# Side-chain replacements in an antibody Fv directed at a FeoA-like protein

The target is the ferrous iron transporter FeoA-like domain-containing protein of Gammaproteobacteria.

Target sequence (residues cited without a prefix): MSNKQALNQYATLADIEIGQEVMLCKNQMAHSLEKKLLTLGFSKLIPLQVTQRSKGGIIVSIGNTRIALNETLAKQVVIETL

Starting Fv (heavy chain H: and light chain L:, each numbered sequentially): VH: EVQLVQSGAEVKKPGSSVKVSCKASGGNINLYIISWVRQAPGQGLEWMGVIIPFWDMIDYAQKFQGRVTITADESTSTAYMELSSLRSEDTAVYYCARRPLAYTEDDYTYWGQGTLVTVSS VL: NFMLTQPHSVSESPGKTVTISCTRSSGSIGSNDVQWYQQRPGSAPTTVIYRNSKRPSGVPDRFSGSIDSSSNSASLTISGLKTEDEADYYCQSYAGGISYMVFGGGTKLTVL

The two are predicted to dock like this:
């Protein structure tokens, strides 16, 4: 429920539906994790979405880049809904 | 293009261990998902486990839990698979295979050349 | 977990078309991407199809892949068969997203 998700400022990539566009949330996760995400091609300025989900992990799309994350990491990546 | 170059063939006795290396030549192993797959003579492909060095993630097939150890050395861009308590059924060609952790277009699997491990008494 | 079932062998004449099936036992074939590998005798596997239907650079366009939700299967189709296509072919998908590879049992293609 999209409006109900707005009440939870700190949802993660594990919480969103496939195809739902979101933004990476600044300063709401460990600095070391944020740095690793940016190194792989995550951006705080470009929307991202989950294109594939299963029990063991997800594929995230950011522009033309696809990035694999396991489920444990998906639960730590904080996002904002648009 | 990053090549996977594996260590040479080995002949081992039952009860011993083998450690196969897989060097990501021309690249950084930290950027890959590295799988280990074996193939017994005349048989199909059997997944053994995976390492994702960038995320410090390692996982093993249940069949090999307790006997297999997968590691990576980022400074030499080399992954390793060690199988202990060898028995004749472990005679196989052992492959490493890579796919990119992050990609723009091509995320398909590249295979190392394989390493024959023969376990004989 | 699920299994991928392939026919044990198929054969066909040069110039003809062959289709190799790969049936998933549980869960949807569309839930995880399907890859196809070619393995010639004495050689490592090489990818001929990935993400259900895409070809790596250098793989001839006579190789094609598809999935079919109604039969819960993937297919590798090789048209214009050549004697060099004689090999073992494996389908592969993932359990648990990106880490656990599930292989089909393999299909020996003979070109007569």
């Amino acid at each position: 429920m999209s409006n109900k998700q707005a009440l939870n400022q700190y949802a993660t990539l594990a919480d969103i539906e496939i195809g739902q566009e979101v933004m990476l949330c600044k300063n709401q996760m460990a600095h070391s994790l944020e740095k690793k995400l940016l190194t792989l091609g995550f951006s705080k300025l470009i929307p991202l979405q989950v294109t594939q989900r299963s029990k063991g992990g997800i594929i995230v799309s950011i522009g033309n880049t696809r990035i694999a994350l396991n489920e444990t990491l998906a639960k730590q990546v904080v996002i904002e809904t648009l | 293009e990053v090549q996977l170059v594996q260590s040479g063939a080995e002949v081992k006795k039952p009860g011993s261990s083998v450690k196969v290396s897989c060097k990501a030549s021309g690249g950084n192993i930290n950027l890959y998902i590295i799988s280990w797959v074996r193939q017994a003579p005349g048989q199909g492909l059997e997944w053994m486990g995976v390492i994702i060095p960038f995320w410090d993630m390692i996982d093993y097939a249940q069949k090999f839990q307790g006997r297999v150890t997968i590691t990576a050395d980022e400074s030499t861009s080399t992954a390793y698979m060690e199988l202990s308590s060898l028995r004749s059924e472990d005679t196989a060609v052992y492959y490493c295979a890579r796919r990119p952790l992050a990609y723009t277009e091509d995320d398909y699997t590249y295979w190392g050349q394989g390493t024959l491990v023969t376990v004989s008494s | 977990n699920f299994m991928l079932t392939q026919p044990h062998s198929v054969s066909e004449s040069p110039g003809k078309t062959v289709t190799i099936s790969c049936t998933r036992s549980s869960g949807s074939i569309g839930s995880n991407d399907v890859q196809w590998y070619q393995q010639r005798p004495g050689s490592a596997p090489t990818t001929v199809i990935y993400r259900n239907s895409k070809r790596p650079s250098g793989v001839p366009d006579r190789f094609s892949g598809s999935i079919d939700s109604s039969s819960n299967s993937a297919s590798l189709t090789i048209s214009g068969l050549k004697t060099e296509d004689e090999a073992d072919y494996y389908c592969q998908s993932y359990a648990g997203g990106i880490s656990y590879m599930v292989f089909g049992g393999g299909t020996k293609l003979t070109v007569l």

Nothing here rests on measurement, as every structure and outcome is a computed prediction.

(1) Under H:L101R/H:Y103F, predicted affinity falls far below that of the starting design. Originally, H:L101 in CDR-H3 rests against target residues L40 and A68, while H:L101 and H:Y103 form backbone hydrogen bonds with A68 and R66, respectively, along a strand. The candidate cannot be placed reliably. A charge on this nonpolar patch seems more disruptive than a lost hydroxyl, but neither replacement is tested alone.

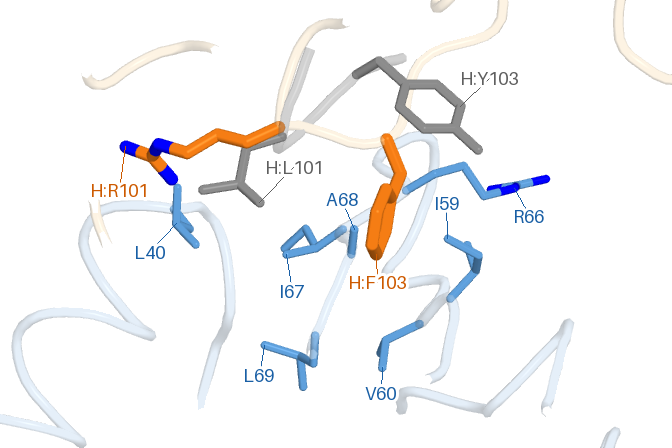
H:L101R/H:Y103F superposed on the starting pose near L40, R66 and A68, with old side chains gray, new ones orange and target residues blue. Dashes in these pictures mark polar contacts in a single prediction; the text follows the consensus of the predictions, so the two can differ.

(2) The binder bearing H:M57E/L:I98F is predicted to outperform the starting design and becomes the current lead. In CDR-H2, glutamate keeps methionine's contact with N70 and adds a hydrogen bond to it. In CDR-L3, isoleucine meets I59 and A68, whereas phenylalanine spreads across the strand residues Q52, R53, S54, G57, I58 and I59. L:D33 gains a hydrogen bond to Q52, and L:G96 loses its backbone bond to G56. Either replacement could supply the benefit.

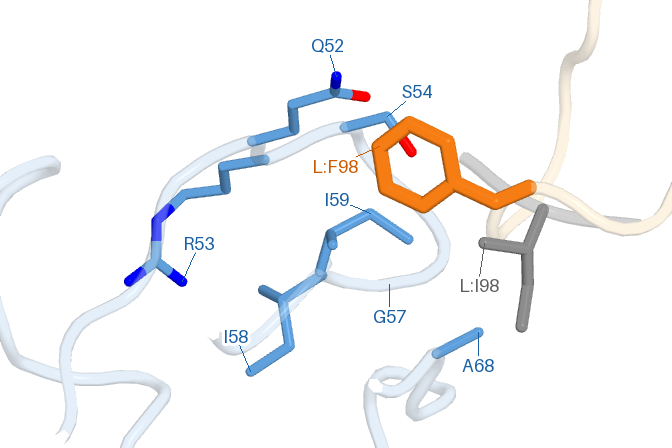
L:I98F among Q52, R53, S54, G57, I58 and I59.

(3) In terms of predicted binding, L:F98S is a large step backward from the current lead. Serine only grazes I59 and A68, giving up the ring's broad coverage. A small polar side chain apparently cannot bury enough of this surface.

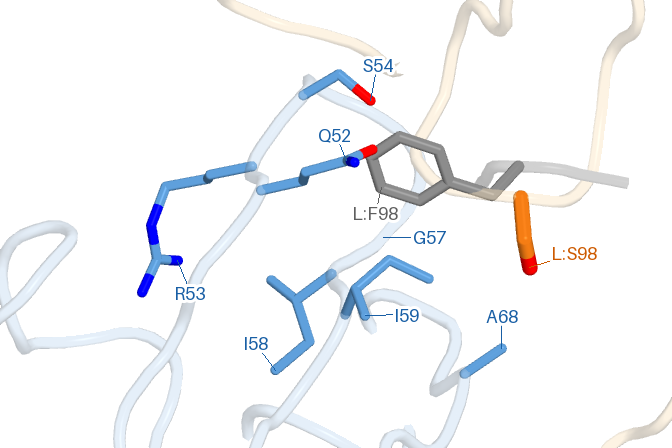
L:F98S beside Q52, S54, I59 and A68.

(4) Under L:F98T, modelled affinity goes down. Threonine, a methyl group larger than serine, retains packing against I59 but leaves the rest of the ring's footprint. That remaining contact may explain why its penalty is milder than serine's.

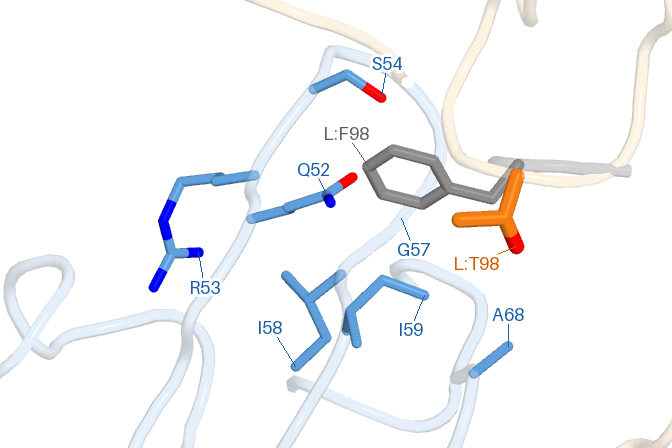
L:F98T with S54, G57, I58 and I59.

(5) The candidate bearing H:L31Y is expected to perform like the current lead and is not carried forward. In CDR-H1, leucine scarcely reaches the helix residue L40, while tyrosine settles against it. The closer contact brings no evident advantage.

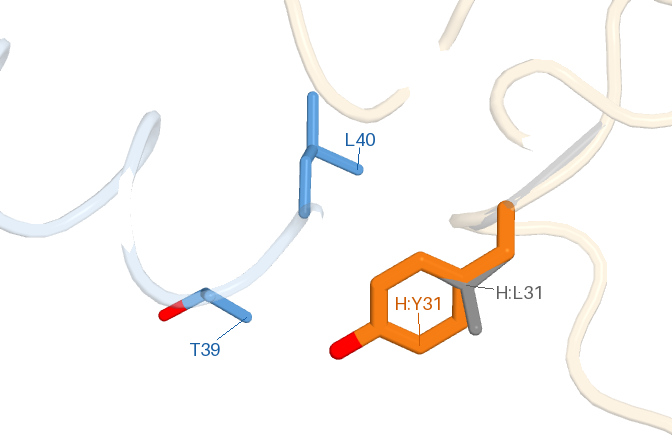
H:L31Y next to T39 and L40.

(6) In computed binding, H:Y103W/H:T104P/L:F98L is a step backward. Tryptophan preserves the backbone bond and packing with R66 and also reaches I59, but proline loosens the contact with N64. Leucine trades the ring's footprint for I59 and A68, much like the original isoleucine. This loss is a plausible cause, although the heavy-chain replacements may contribute.

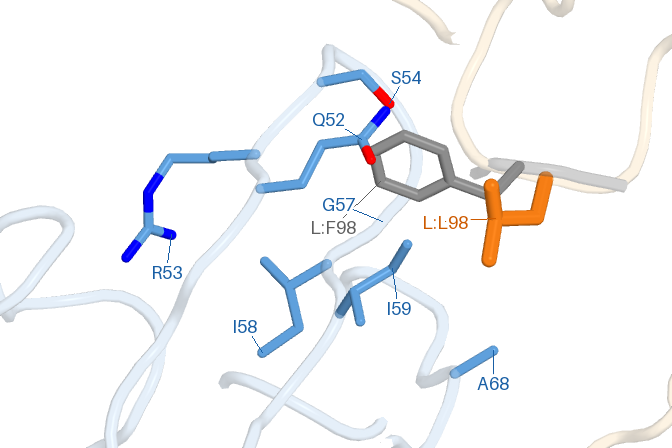
L:F98L facing Q52, S54, I59 and A68.

(7) Under H:I33L, predicted affinity goes up, and this candidate becomes the current lead. The CDR-H1 isoleucine only brushes A68, and leucine has no persistent target contact. Elsewhere, H:E57 loses its packing with N70, H:L101 its backbone bond to A68, and H:T104 its packing with N64. The contacts do not explain the gain.

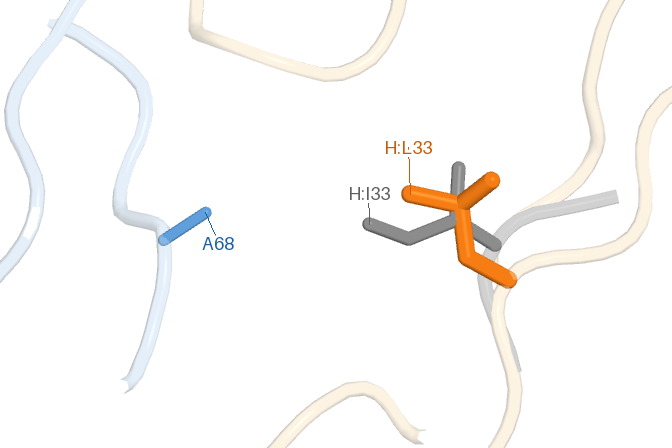
H:I33L shown with A68.

(8) The binder bearing H:A102V/L:D33S/L:F98W is predicted to underperform the current lead. Valine meets L40 and I67 as alanine does, while serine forfeits the hydrogen bond to Q52. Tryptophan leaves Q52, R53 and G57 but reaches A68, bonds to the I58 backbone and, through its own backbone, to N70. Other additions, including a salt bridge from H:D56 to K36 and the restored backbone bond between H:L101 and A68, do not compensate. Weaker engagement of Q52 may matter, though the three effects cannot be separated.

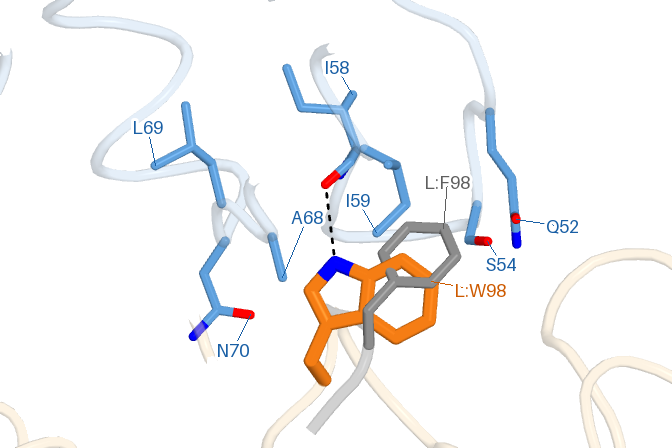
L:F98W near S54, I58, I59, A68 and N70.

(9) For modelled binding, H:Y103P is a major step backward. Proline lies against I59 and R66, but the backbone hydrogen bond with R66 disappears and the Fv adopts a different pose. Proline lacks an amide hydrogen and restricts the backbone, so it probably disrupts pairing with the target strand.

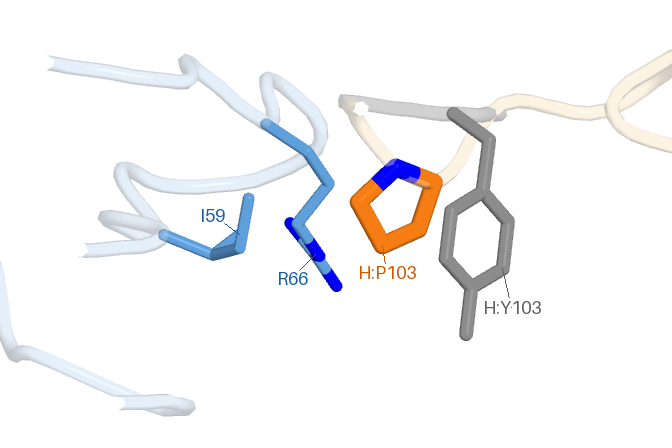
H:Y103P beside I59 and R66, with the earlier binder superposed on the new pose.

(10) Under L:S31Q/L:F98L, computed affinity drops sharply. Glutamine in CDR-L1 stays as marginal to Q52 and R53 as serine, and leucine again covers only I59 and A68. H:A102 loses I67, and gains elsewhere, among them a salt bridge between L:D33 and R66, are insufficient. Removal of the ring is the likelier cause, given the single replacements at L:F98.

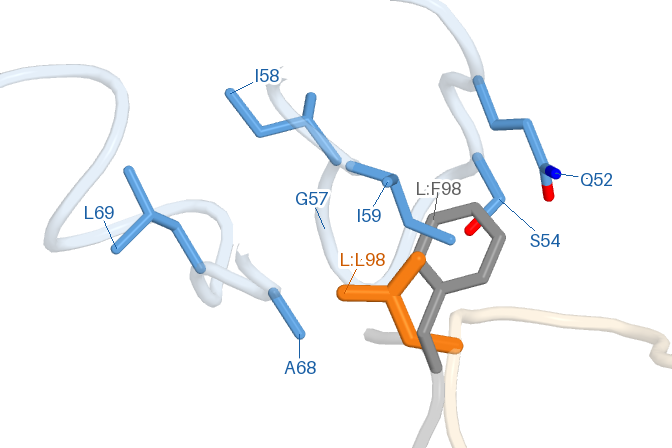
L:F98L alongside Q52, I58, I59 and A68.

(11) The candidate bearing H:W55V/L:D33N is expected to fall far short of the current lead. H:W55 in CDR-H2 normally lies among L33, K36, L40, L69 and L73, and L:D33 hydrogen-bonds to Q52. No dependable pose emerges after the change. Valine is probably too small for this leucine-rich surface, although neutralizing the aspartate could also be costly.

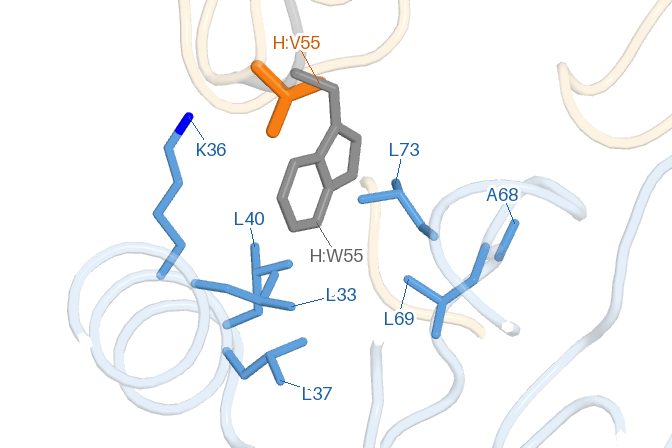
H:W55V overlaid on the earlier pose among L33, K36, L37, L40, L69 and L73.

(12) In terms of predicted binding, L:N32G/L:R51K is a large setback. L:N32 skims Q52 and S54, and L:R51 in CDR-L2 sits near the similarly charged R66, whereas neither new residue keeps a stable target contact. Any relief of repulsion comes with losses: L:D33 and L:F98 both release Q52, and H:A102 releases I67. The original pair may help position neighbouring residues.

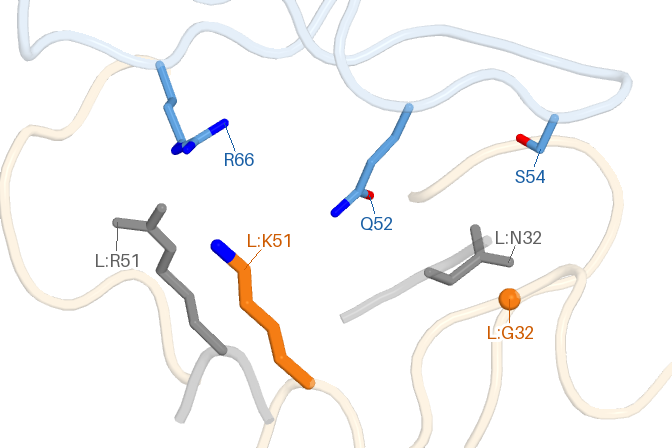
L:N32G/L:R51K with Q52, S54 and R66.

(13) Under H:F54W/H:L101V/H:E105D, modelled affinity rises, making this candidate the current lead. Tryptophan keeps phenylalanine's contacts with K36, T39 and L40 and adds a hydrogen bond to the K36 backbone, which its indole NH can donate. Valine maintains the contact with L40. Whereas glutamate only grazes N64, the shorter aspartate forms a salt bridge with R66. Both new polar interactions plausibly help, but neither is isolated.

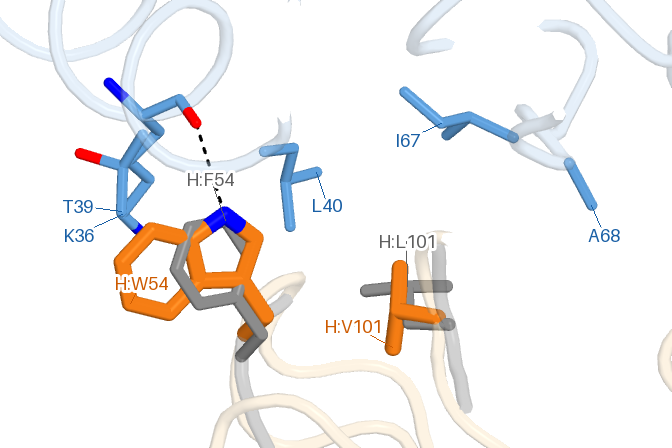
H:F54W/H:L101V near K36, T39, L40, I67 and A68.

(14) The binder bearing H:L31W is predicted to underperform the current lead. Tryptophan presses against T39 and L40, where leucine makes little contact, but H:W54 loses its hydrogen bond to the K36 backbone. Since tyrosine is tolerated here alongside H:F54, the penalty may reflect crowding of two bulky indoles along the same helix.

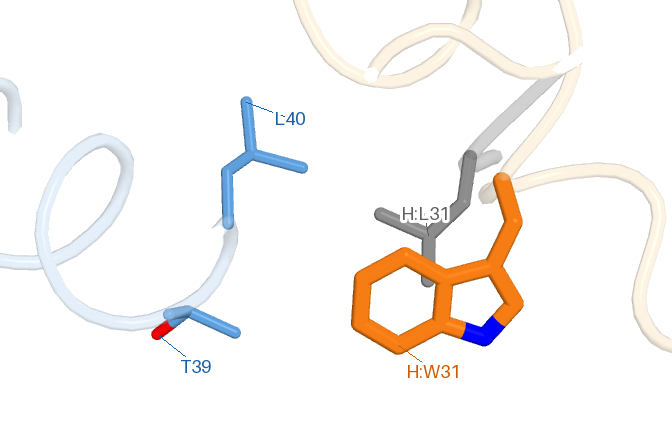
H:L31W beside T39 and L40.

(15) In computed binding, H:A102K/H:Y103R/L:G97K is a long step backward. In the current lead, H:A102 fits against L40 and I67, H:Y103 lies along R66, and L:G97 lightly touches S54, G56, G57 and A68. The candidate's position on the target is uncertain. Three long cationic side chains could crowd these sites or repel R66, though their individual effects are unknown.

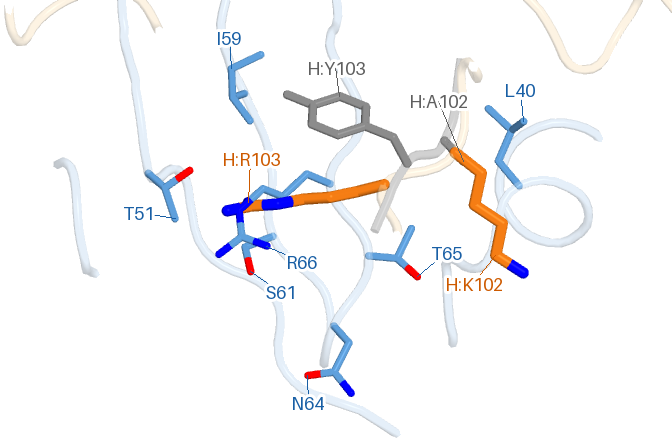
H:A102K/H:Y103R overlaid on the earlier pose near L40, I59, N64 and R66.

The best design overall is candidate 13, which carries H:I33L/H:F54W/H:M57E/H:L101V/H:E105D/L:I98F and is predicted to bind far better than the starting Fv.

Final sequence: VH: EVQLVQSGAEVKKPGSSVKVSCKASGGNINLYLISWVRQAPGQGLEWMGVIIPWWDEIDYAQKFQGRVTITADESTSTAYMELSSLRSEDTAVYYCARRPVAYTDDDYTYWGQGTLVTVSS VL: NFMLTQPHSVSESPGKTVTISCTRSSGSIGSNDVQWYQQRPGSAPTTVIYRNSKRPSGVPDRFSGSIDSSSNSASLTISGLKTEDEADYYCQSYAGGFSYMVFGGGTKLTVL

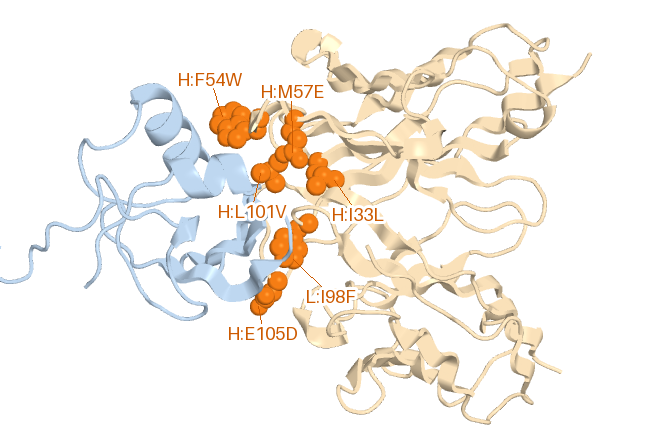
The final complex, with the target pale blue, the binder pale orange and side chains that differ from the start as orange spheres.

The predictions favor aromatic side chains on two target surfaces. Tryptophans at H:54 and H:55 cover the helix around K36 and L40 and the nearby leucines, while phenylalanine at L:98 spans the strands from Q52 to I59. In CDR-H3, they favor compact nonpolar residues at H:101 and H:102 against L40, and a residue at H:103 whose backbone can pair with R66. Acidic side chains supply polar contacts, with H:E57 meeting N70, H:D105 meeting R66 and L:D33 meeting Q52. Leucine is preferred to isoleucine at H:33, for reasons the contacts leave open.

The same predictions argue against small polar residues at L:98, proline at H:103 and tryptophan at H:31 alongside H:W54. Less certainly, because the evidence comes from combined replacements, they also discourage leucine or tryptophan at L:98, shrinking H:W55, adding positive charge at H:101 to H:103, and exchanging L:N32 and L:R51 together.